Designing a minibinder for an XRE family transcriptional regulator

How does a small protein cover greasy side chains without offending the charged ones beside them? That is the problem posed by this XRE family transcriptional regulator from Oscillospiraceae, whose largely helical site mixes leucine, isoleucine and valine with lysine and acidic residues. Every structure and binding verdict here comes from computation, with nothing measured.

Target sequence, possibly one domain of the protein: MNEMYNRIEDLCKSQGINMTQMCKEAGIPRGNLTDLKNGRTAILSTKNLGKISNYFQVSMDYLLGNEQKKEPTTKSDELDLQLEGIDFALFGEVKEMTDEQKQDVLDYIKFKKSQQKREQE

Starting binder, 69 residues with two helices facing the site: SNFPSADLLPIFRELMRRLLRARREYRRDPSPRNRRRLVISLLYVLVTRELIREARRREAAAAGGGAPQ

Modelled complex:
């Protein structure tokens, strides 16, 4: 049983995707994960680990089995966004969005909160 | 509109997953549709983050602190 494969599979499950979808979206040949699962390789290449690290926003050390906790996008907490691959123009476009568009977000949150209460009843 | 931060965090985590997916899809296919989806996903994350920060300030003030991060 490969520990690295299990960690990657757990990450997929936590985000509601399967291994095949992760490989497609991260640009990783599916066969490399199959080789890892079947024990034909002990670890993924540094190139593929880097793609997985970026895809899930976790450290390379976490994927390699270091005992440090998983860090999806932050150094201090979940609110510290590390989205270095997003163009600054996109942040500017978001800042120019109207109060009506921002109200749509508030309405979404209210809906999600109401849904969570119903599930707990 | 005064949601506790603990109620907002699961929503924020879901929105972060959507943002990261939209970023990946835009990098692979920089179409206007995928760009728009990325911008909207970013809006949802940033607004929700600010709501959590505001909730944390309210919660700190109720505890007599008032030193938000």
């Amino acid at each position: 049983m490969n520990e690295m494969y299990n960690r990657i599979e757990d990450l997929c499950k936590s985000q509601g995707i399967n291994m095949t979808q992760m490989c497609k979206e991260a640009g990783i040949p599916r066969g490399n994960l199959t080789d890892l699962k079947n024990g034909r390789t002990a670890i993924l290449s540094t190139k593929n680990l880097g793609k997985i690290s970026n895809y899930f926003q976790v450290s390379m050390d976490y994927l390699l089995g270091n005992e440090q906790k998983k860090e999806p996008t932050t150094k201090s907490d979940e609110l510290d966004l590390q989205l270095e691959g997003i163009d600054f123009a996109l942040f500017g476009e978001v800042k120019e969005m109207t109060d009506e568009q921002k109200q749509d977000v508030l309405d979404y949150i209210k809906f999600k909160k109401s849904q969570q209460k119903r599930e707990q009843e | 509109s005064n949601f506790p931060s603990a109620d907002l965090l699961p929503i924020f985590r879901e929105l972060m997953r959507r943002l990261l997916r939209a970023r990946r899809e835009y990098r692979r296919d920089p179409s206007p549709r995928n760009r728009r989806r990325l911008v909207i996903s970013l809006l949802y994350v940033l607004v929700t983050r600010e709501l959590i920060r505001e909730a944390r300030r309210r919660e700190a003030a109720a505890a007599g602190g008032g030193a938000p991060q």

Each design is made from the running best and compared with it. Mutated residues always belong to the binder, and the partners they touch belong to the target.

Design 1. Phe3 lies against target Ile109, Lys110 and Lys113, Leu15 against Tyr108, and Arg49 against Leu79. True or false: Phe3Thr, Leu15Tyr and Arg49Tyr would boost affinity? Prediction: false; affinity falls sharply. No reliable bound structure emerges, so new contacts cannot be read. Losing the Phe3 ring or crowding the other two positions could be responsible.

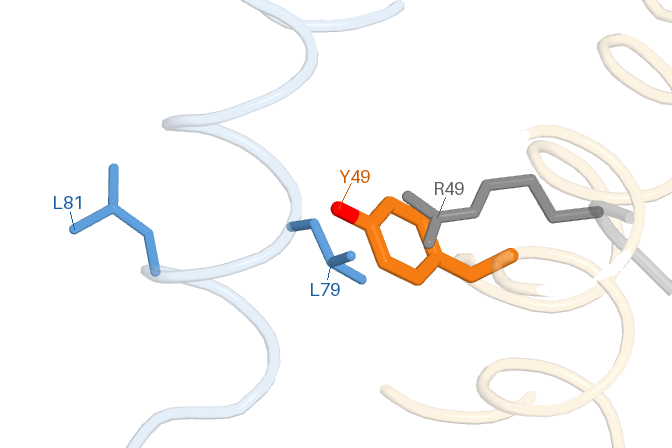
Arg49Tyr near target Leu79 and Leu81, with the old side chain gray, the new one orange and target residues blue. In every panel, a dashed line is a polar contact in that particular model; the text counts only contacts that most of the models share.

Design 2. Loop residue Pro4 has no lasting partner, while Leu43, in the second helix, meets target Val94, Met97, Gln101 and Val105. What happens with Pro4Met and Leu43Phe? Prediction: binding increases, and this becomes the running best. Phe43 keeps those partners and reaches Lys102; Met4 stays free. The larger ring plausibly fills this mostly nonpolar patch better, though neither mutation is tested alone.

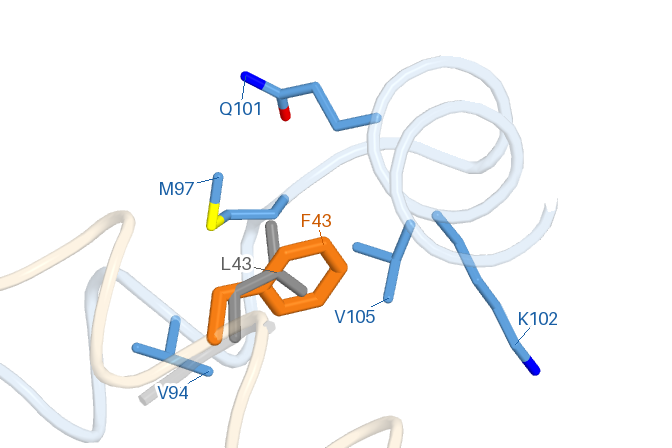
Leu43Phe with target Val94, Met97, Gln101, Lys102 and Val105.

Design 3. Leu9 grazes target Pro72 and Glu78, Arg24 hydrogen-bonds to the Gln15 backbone, and Val39 rests on Glu93. Would Leu9Val, Arg24Lys and Val39Thr compromise the hold? Prediction: yes, it likely loosens. Thr39 adds a hydrogen bond to Glu93, but Val9 and Lys24 lack steady partners, and binder Arg13 loses its salt bridge to target Glu78. The new bond apparently cannot cover the losses.

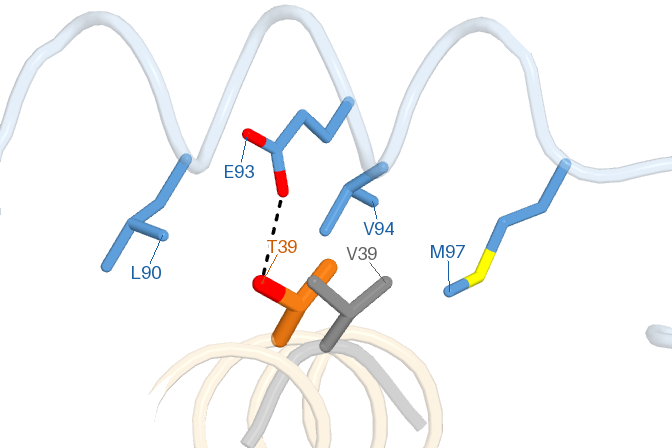
Val39Thr with target Leu90, Glu93, Val94 and Met97.

Design 4. Leu38 touches target Leu90, Leu42 touches Phe91 and Val94, and Arg49 touches Leu79. Are Leu38Ala, Leu42Tyr and Arg49His worth making? Prediction: probably not; binding falls. Ala38 only skims Leu90, Tyr42 keeps the same partners, and His49 adds Leu83 and a hydrogen bond to Asp80. Tyrosine may fit its greasy surroundings poorly, but the contacts do not settle the cause.

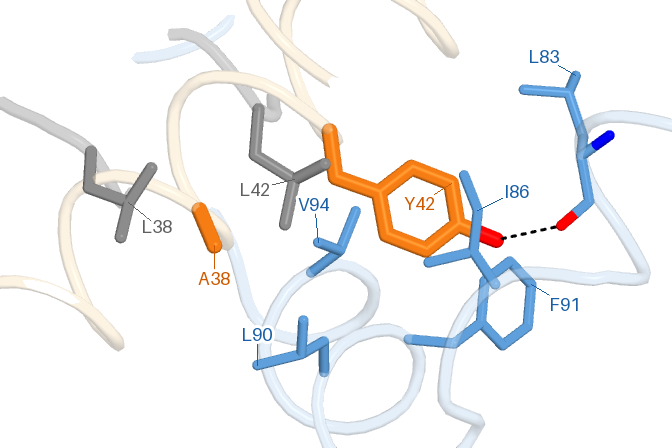
Leu42Tyr and Leu38Ala with target Ile86, Leu90, Phe91 and Val94.

Design 5. Leu9 brushes target Pro72 and Glu78, Arg23 hydrogen-bonds to the Glu84 backbone, and Leu38 contacts Leu90. With Leu9Tyr, Arg23His and Leu38Ala, would binding get stronger? Prediction: yes, and all three enter the running best. His23 settles against Ile86 and Asp87, hydrogen-bonding to the Asp87 backbone. Tyr9 has no steady partner and Ala38 hardly reaches Leu90, so the compact ring's fit against this target loop is the likeliest explanation.

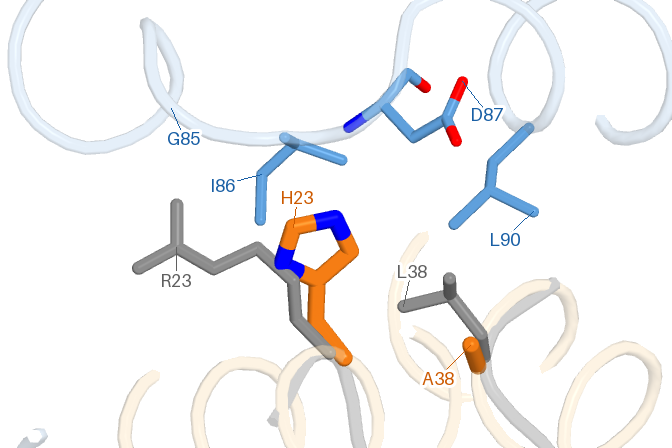
Arg23His and Leu38Ala near target Ile86, Asp87 and Leu90, with the old binder overlaid on the new pose.

Design 6. His23 sits at target Ile86 and Asp87, and Tyr44 covers Val105 and Tyr108. True or false: His23Arg and Tyr44Arg would raise affinity? Prediction: false; it drops steeply. The model finds no dependable arrangement for the pair. Both mutations swap a ring for a flexible, charged chain, which may be especially costly beside the nonpolar Val105.

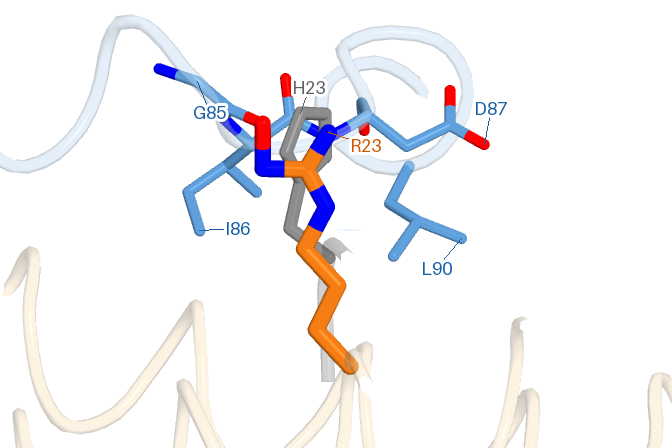
His23Arg with target Gly85, Ile86, Asp87 and Leu90.

Design 7. Arg24 leans on target Glu25, Arg28 sits near the similarly charged target Lys24, and Arg53 forms a salt bridge with Asp80. What do Arg24Trp, Arg28Tyr and Arg53Tyr do? Prediction: binding stays about level, and the running best stands. Trp24 and Tyr28 find no lasting partners, while Tyr53 touches Leu79 and hydrogen-bonds to Asp80. Reduced repulsion and new packing may offset the lost charge attraction.

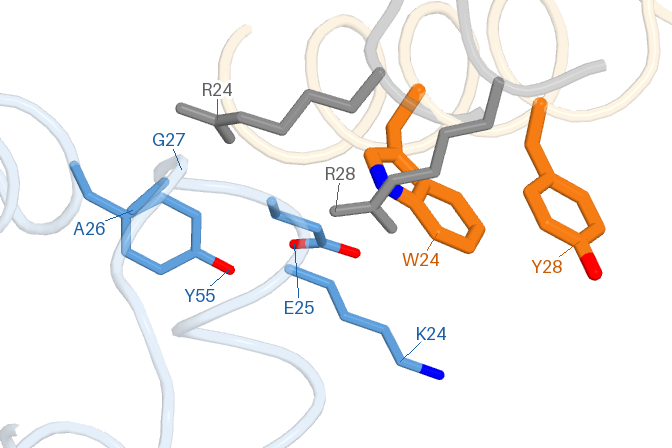
Arg24Trp and Arg28Tyr near target Lys24, Glu25 and Tyr55.

Design 8. His23 meets target Ile86 and Asp87, and Leu42 nestles among Ile86, Leu90, Phe91 and Val94. Would His23Arg and Leu42Phe compromise the hold? Prediction: yes, severely. Arg23 merely brushes Gln82 and Glu84, and Phe42 trades Ile86 and Leu90 for Leu83. Both positions let go of Ile86, suggesting a poorer fit around that loop.

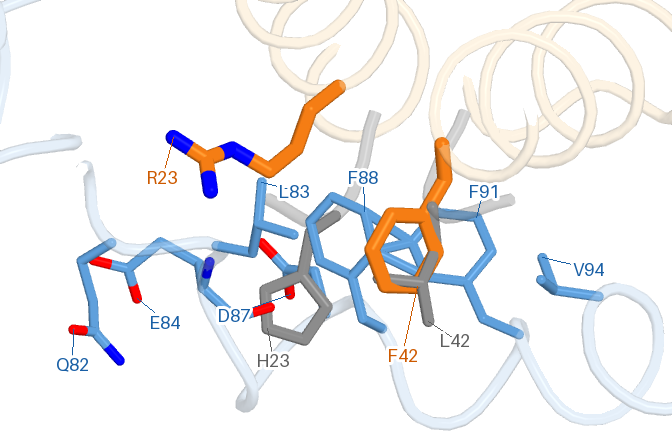
Leu42Phe and His23Arg with target Gln82, Leu83, Glu84, Phe91 and Val94.

Design 9. Arg24 touches target Glu25, Leu42 occupies the cluster around Phe91, and Tyr44 lies on Val105 and Tyr108. Are Arg24Ile, Leu42Val and Tyr44Gln worthwhile? Prediction: probably not; binding falls a long way. The binder cannot be placed with confidence. Valine is shorter than leucine and glutamine lacks a ring, so two nonpolar patches may lose their cover together.

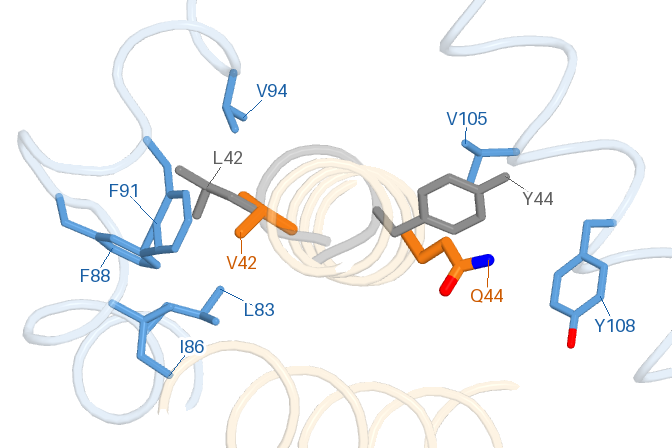
Leu42Val and Tyr44Gln with target Ile86, Phe91, Val94, Val105 and Tyr108.

Design 10. Ser1 grazes target Lys110, Val47 meets Lys102 and Val105, and Arg49 touches Leu79 while pairing with Asp80. Would Ser1His, Val47Met and Arg49Asn strengthen binding? Prediction: no, it weakens greatly. His1 now rests on Lys110 and Met47 adds Leu106, but Asn49 retains only Leu79. The lost salt bridge may matter, as may binder Leu42 slipping off target Ile86.

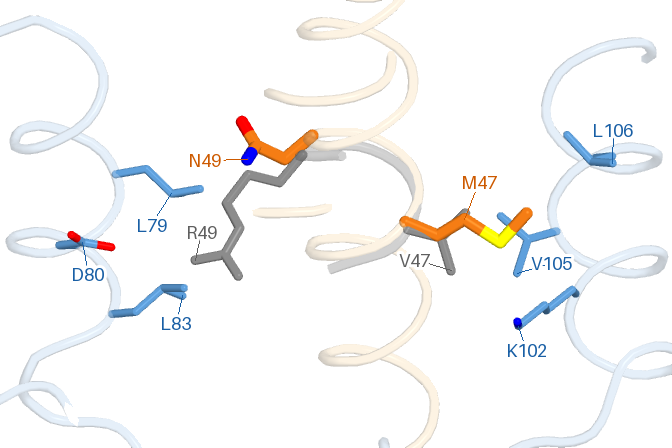
Val47Met and Arg49Asn with target Leu79, Asp80, Lys102, Val105 and Leu106.

Design 11. Phe12 contacts target Leu79, Glu14 forms a salt bridge with Lys112, and Gly66, in the tail, has no steady partner. True or false: Phe12Ile, Glu14Gly and Gly66Pro would boost affinity? Prediction: true; affinity rises, and all three join the running best. Ile12 keeps Leu79, while Gly14 and Pro66 make no lasting contact. Binder Met16 now also reaches target Leu79, and binder Arg49 reaches Leu83. The smaller residue 12 may let its neighbors settle closer, outweighing the lost salt bridge.

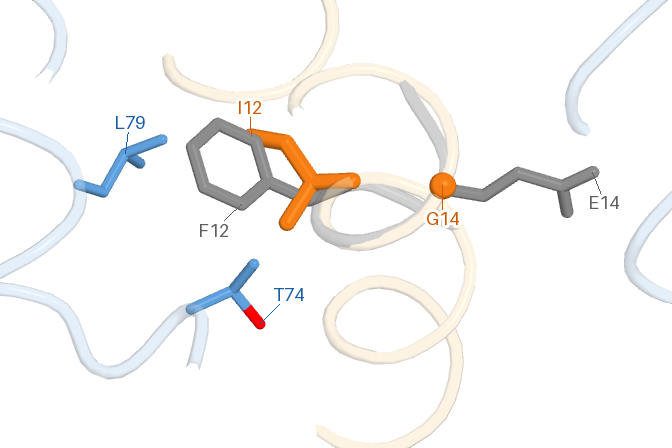
Phe12Ile and Glu14Gly with target Thr74 and Leu79, the old binder overlaid on the new pose.

Design 12. Arg24 skims target Tyr55, Arg27 hydrogen-bonds to the backbone of target Lys24 and Glu25, and Leu42 sits in its nonpolar cluster. What follows from Arg24Met, Arg27Lys and Leu42Ile? Prediction: binding decreases sharply. Ile42 keeps the same partners, but Met24 and Lys27 have no steady ones. Lysine may be unable to reproduce the backbone bonds of arginine's broad tip, although isoleucine's different shape could also contribute.

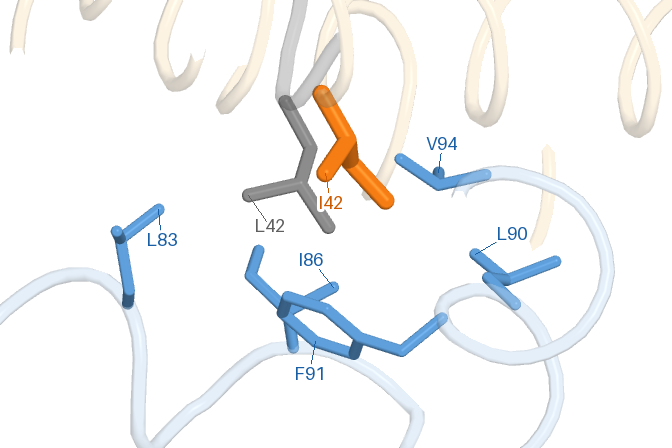
Leu42Ile with target Leu83, Ile86, Leu90, Phe91 and Val94.

Design 13. Met4 is free, Met16 spans target Leu79, Gln82 and Leu83, and His23 touches Ile86 and bonds to the Asp87 backbone. Would Met4Lys, Met16Ala and His23Asn compromise the hold? Prediction: yes, greatly. Lys4 stays free, Ala16 only grazes Gln82, and Asn23 keeps Ile86 but bonds to the Gly85 backbone instead. Uncovering the two target leucines is a plausible cost.

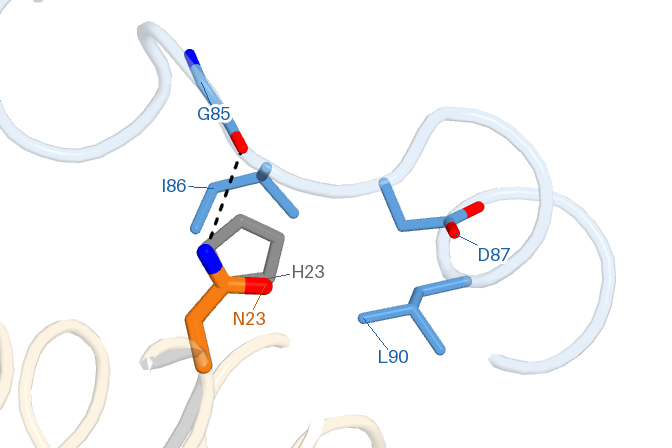
His23Asn near target Gly85, Ile86 and Asp87, with the old binder overlaid on the new pose.

Design 14. Ile12 rests on target Leu79, and His23 engages Ile86 and the Asp87 backbone. Is it worth restoring the starting residues with Ile12Phe and His23Arg? Prediction: probably not; binding falls steeply. Phe12 still touches Leu79, and Arg23 keeps Ile86 while bonding to the Gly85 backbone. Binder Met16 loses target Leu79 and binder Tyr26 loses Leu90, hinting that the bulkier pair seats the first helix less well.

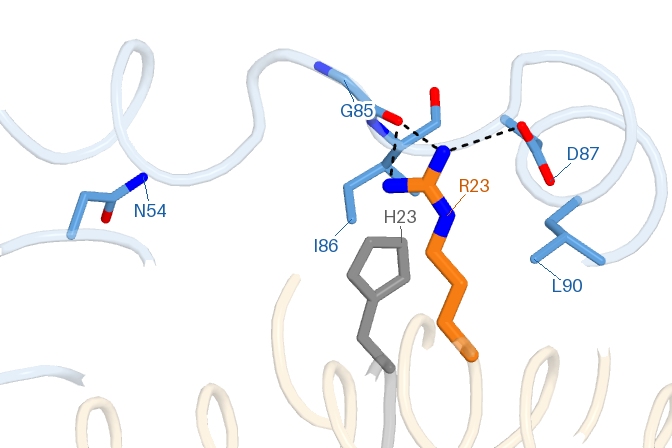
His23Arg with target Asn54, Gly85, Ile86, Asp87 and Leu90.

Design 15. Arg24 brushes target Tyr55, and Val47 contacts Lys102 and Val105. If the binder carried Arg24Lys and Val47Ala, would it bind more strongly? Prediction: no, much more weakly. The new lysine has no steady partner, and Ala47 keeps only Val105. Since Arg24 makes so little contact, a gap left by alanine is the likelier cause.

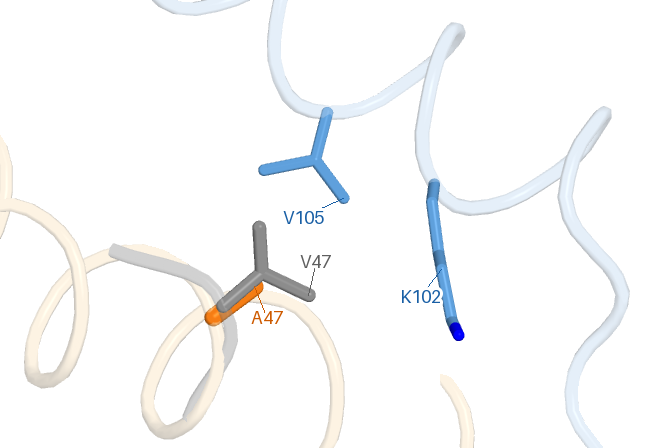
Val47Ala with target Lys102 and Val105.

Design 16. Arg35 lies along target Leu90 and forms a salt bridge with Glu93, while Val39 touches Leu90, Glu93 and Val94. True or false: Arg35Ser and Val39His would increase affinity? Prediction: false; affinity drops heavily. No trustworthy complex results. Serine cannot supply arginine's reach or charge, and histidine may be too bulky and polar for valine's place.

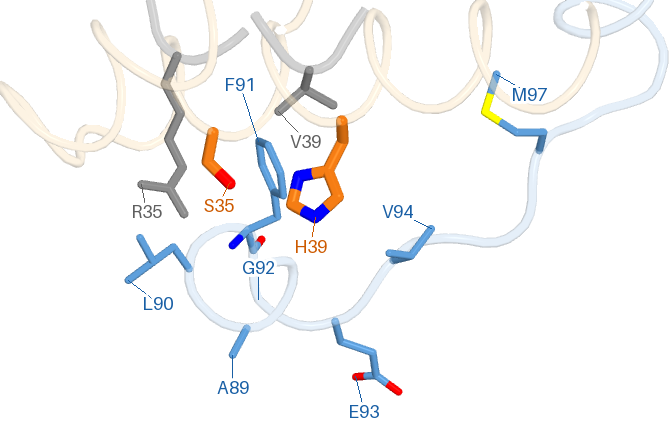
Val39His and Arg35Ser with target Leu90, Glu93, Val94 and Met97.

Design 17. Asp7 forms a salt bridge with target Lys113, and Arg24 grazes Tyr55. What happens with Asp7Phe and Arg24Gln? Prediction: binding decreases. Phe7 spreads over Lys112, Lys113 and Gln116, while Gln24 has no lasting partner. The salt bridge disappears and binder Phe3 leaves target Ile109 and Lys110, so the new ring may displace useful packing.

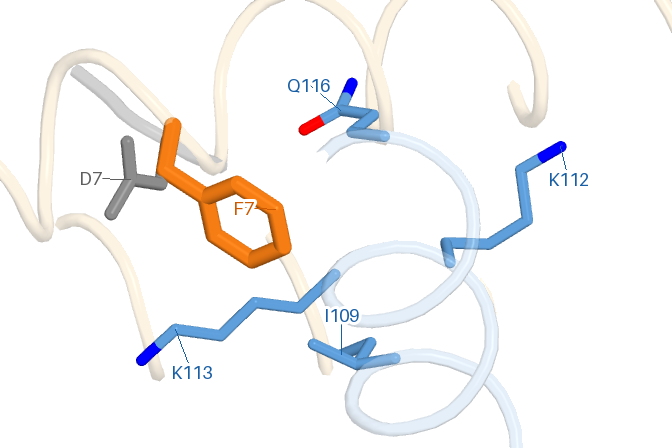
Asp7Phe near target Ile109, Lys112, Lys113 and Gln116, with the old binder overlaid on the new pose.

Design 18. Val47 meets target Lys102 and Val105, Arg49 meets Leu79, Leu83 and Asp80, and Leu51 meets Leu106. Would Val47Tyr, Arg49Tyr and Leu51Phe compromise the hold? Prediction: yes, by a wide margin. Tyr47 keeps its partners and Phe51 adds Ile109, but Tyr49, now on Leu79 and Leu81, gives up Leu83 and the Asp80 salt bridge. That loss, or crowding by three rings, may explain the decline.

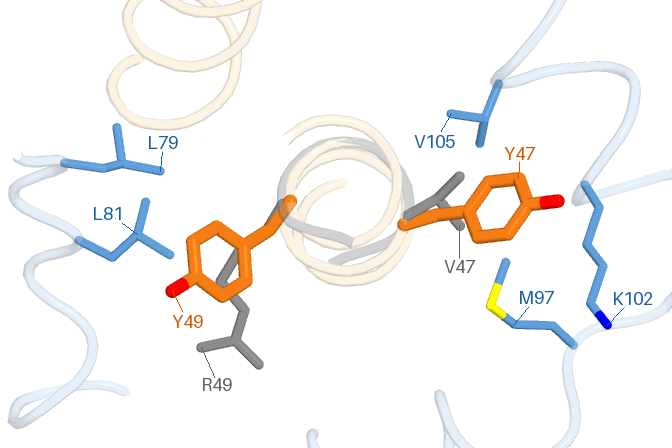
Arg49Tyr and Val47Tyr near target Leu79, Leu81, Lys102 and Val105, with the old binder overlaid on the new pose.

The overall best is design 11, with a confidently modelled interface and predicted binding far better than the start. It carries Pro4Met, Leu9Tyr, Phe12Ile, Glu14Gly, Arg23His, Leu38Ala, Leu43Phe and Gly66Pro.

Final sequence: SNFMSADLYPIIRGLMRRLLRAHREYRRDPSPRNRRRAVISLFYVLVTRELIREARRREAAAAGGPAPQ

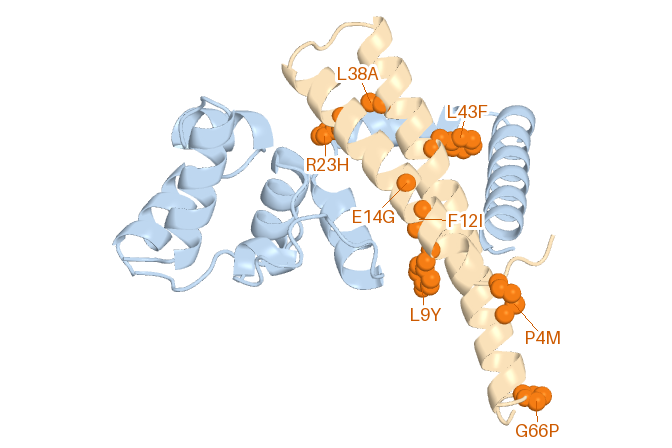
The final complex, with the target pale blue, the binder pale orange and side chains that differ from the start as orange spheres.

What does this target want? Mutations always come in groups, so each preference is an inference. The predictions favor closely fitted nonpolar cover from the binder's second helix: Val39 and Leu42 around target Leu90 and Val94, Phe43 between Val94 and Val105, Tyr44 on Val105 and Tyr108, and Val47 beside Lys102. On the first helix, they favor Ile12 and Met16 over target Leu79, and His23 against Ile86 and the Asp87 backbone.

They also favor keeping binder Asp7, Arg35 and Arg49 paired with target Lys113, Glu93 and Asp80, binder Arg27 bonded to the target backbone, and binder Phe3 on target Ile109. The binder's Glu14 salt bridge and Leu38 packing appear dispensable.

The changes to avoid, by these predictions, are larger or smaller residues at binder positions 42 and 47, polar replacements at 39 and 44, and the loss of His23 or Arg49. Added bulk appears to help at position 43, but extra contacts elsewhere often accompany weaker predicted binding.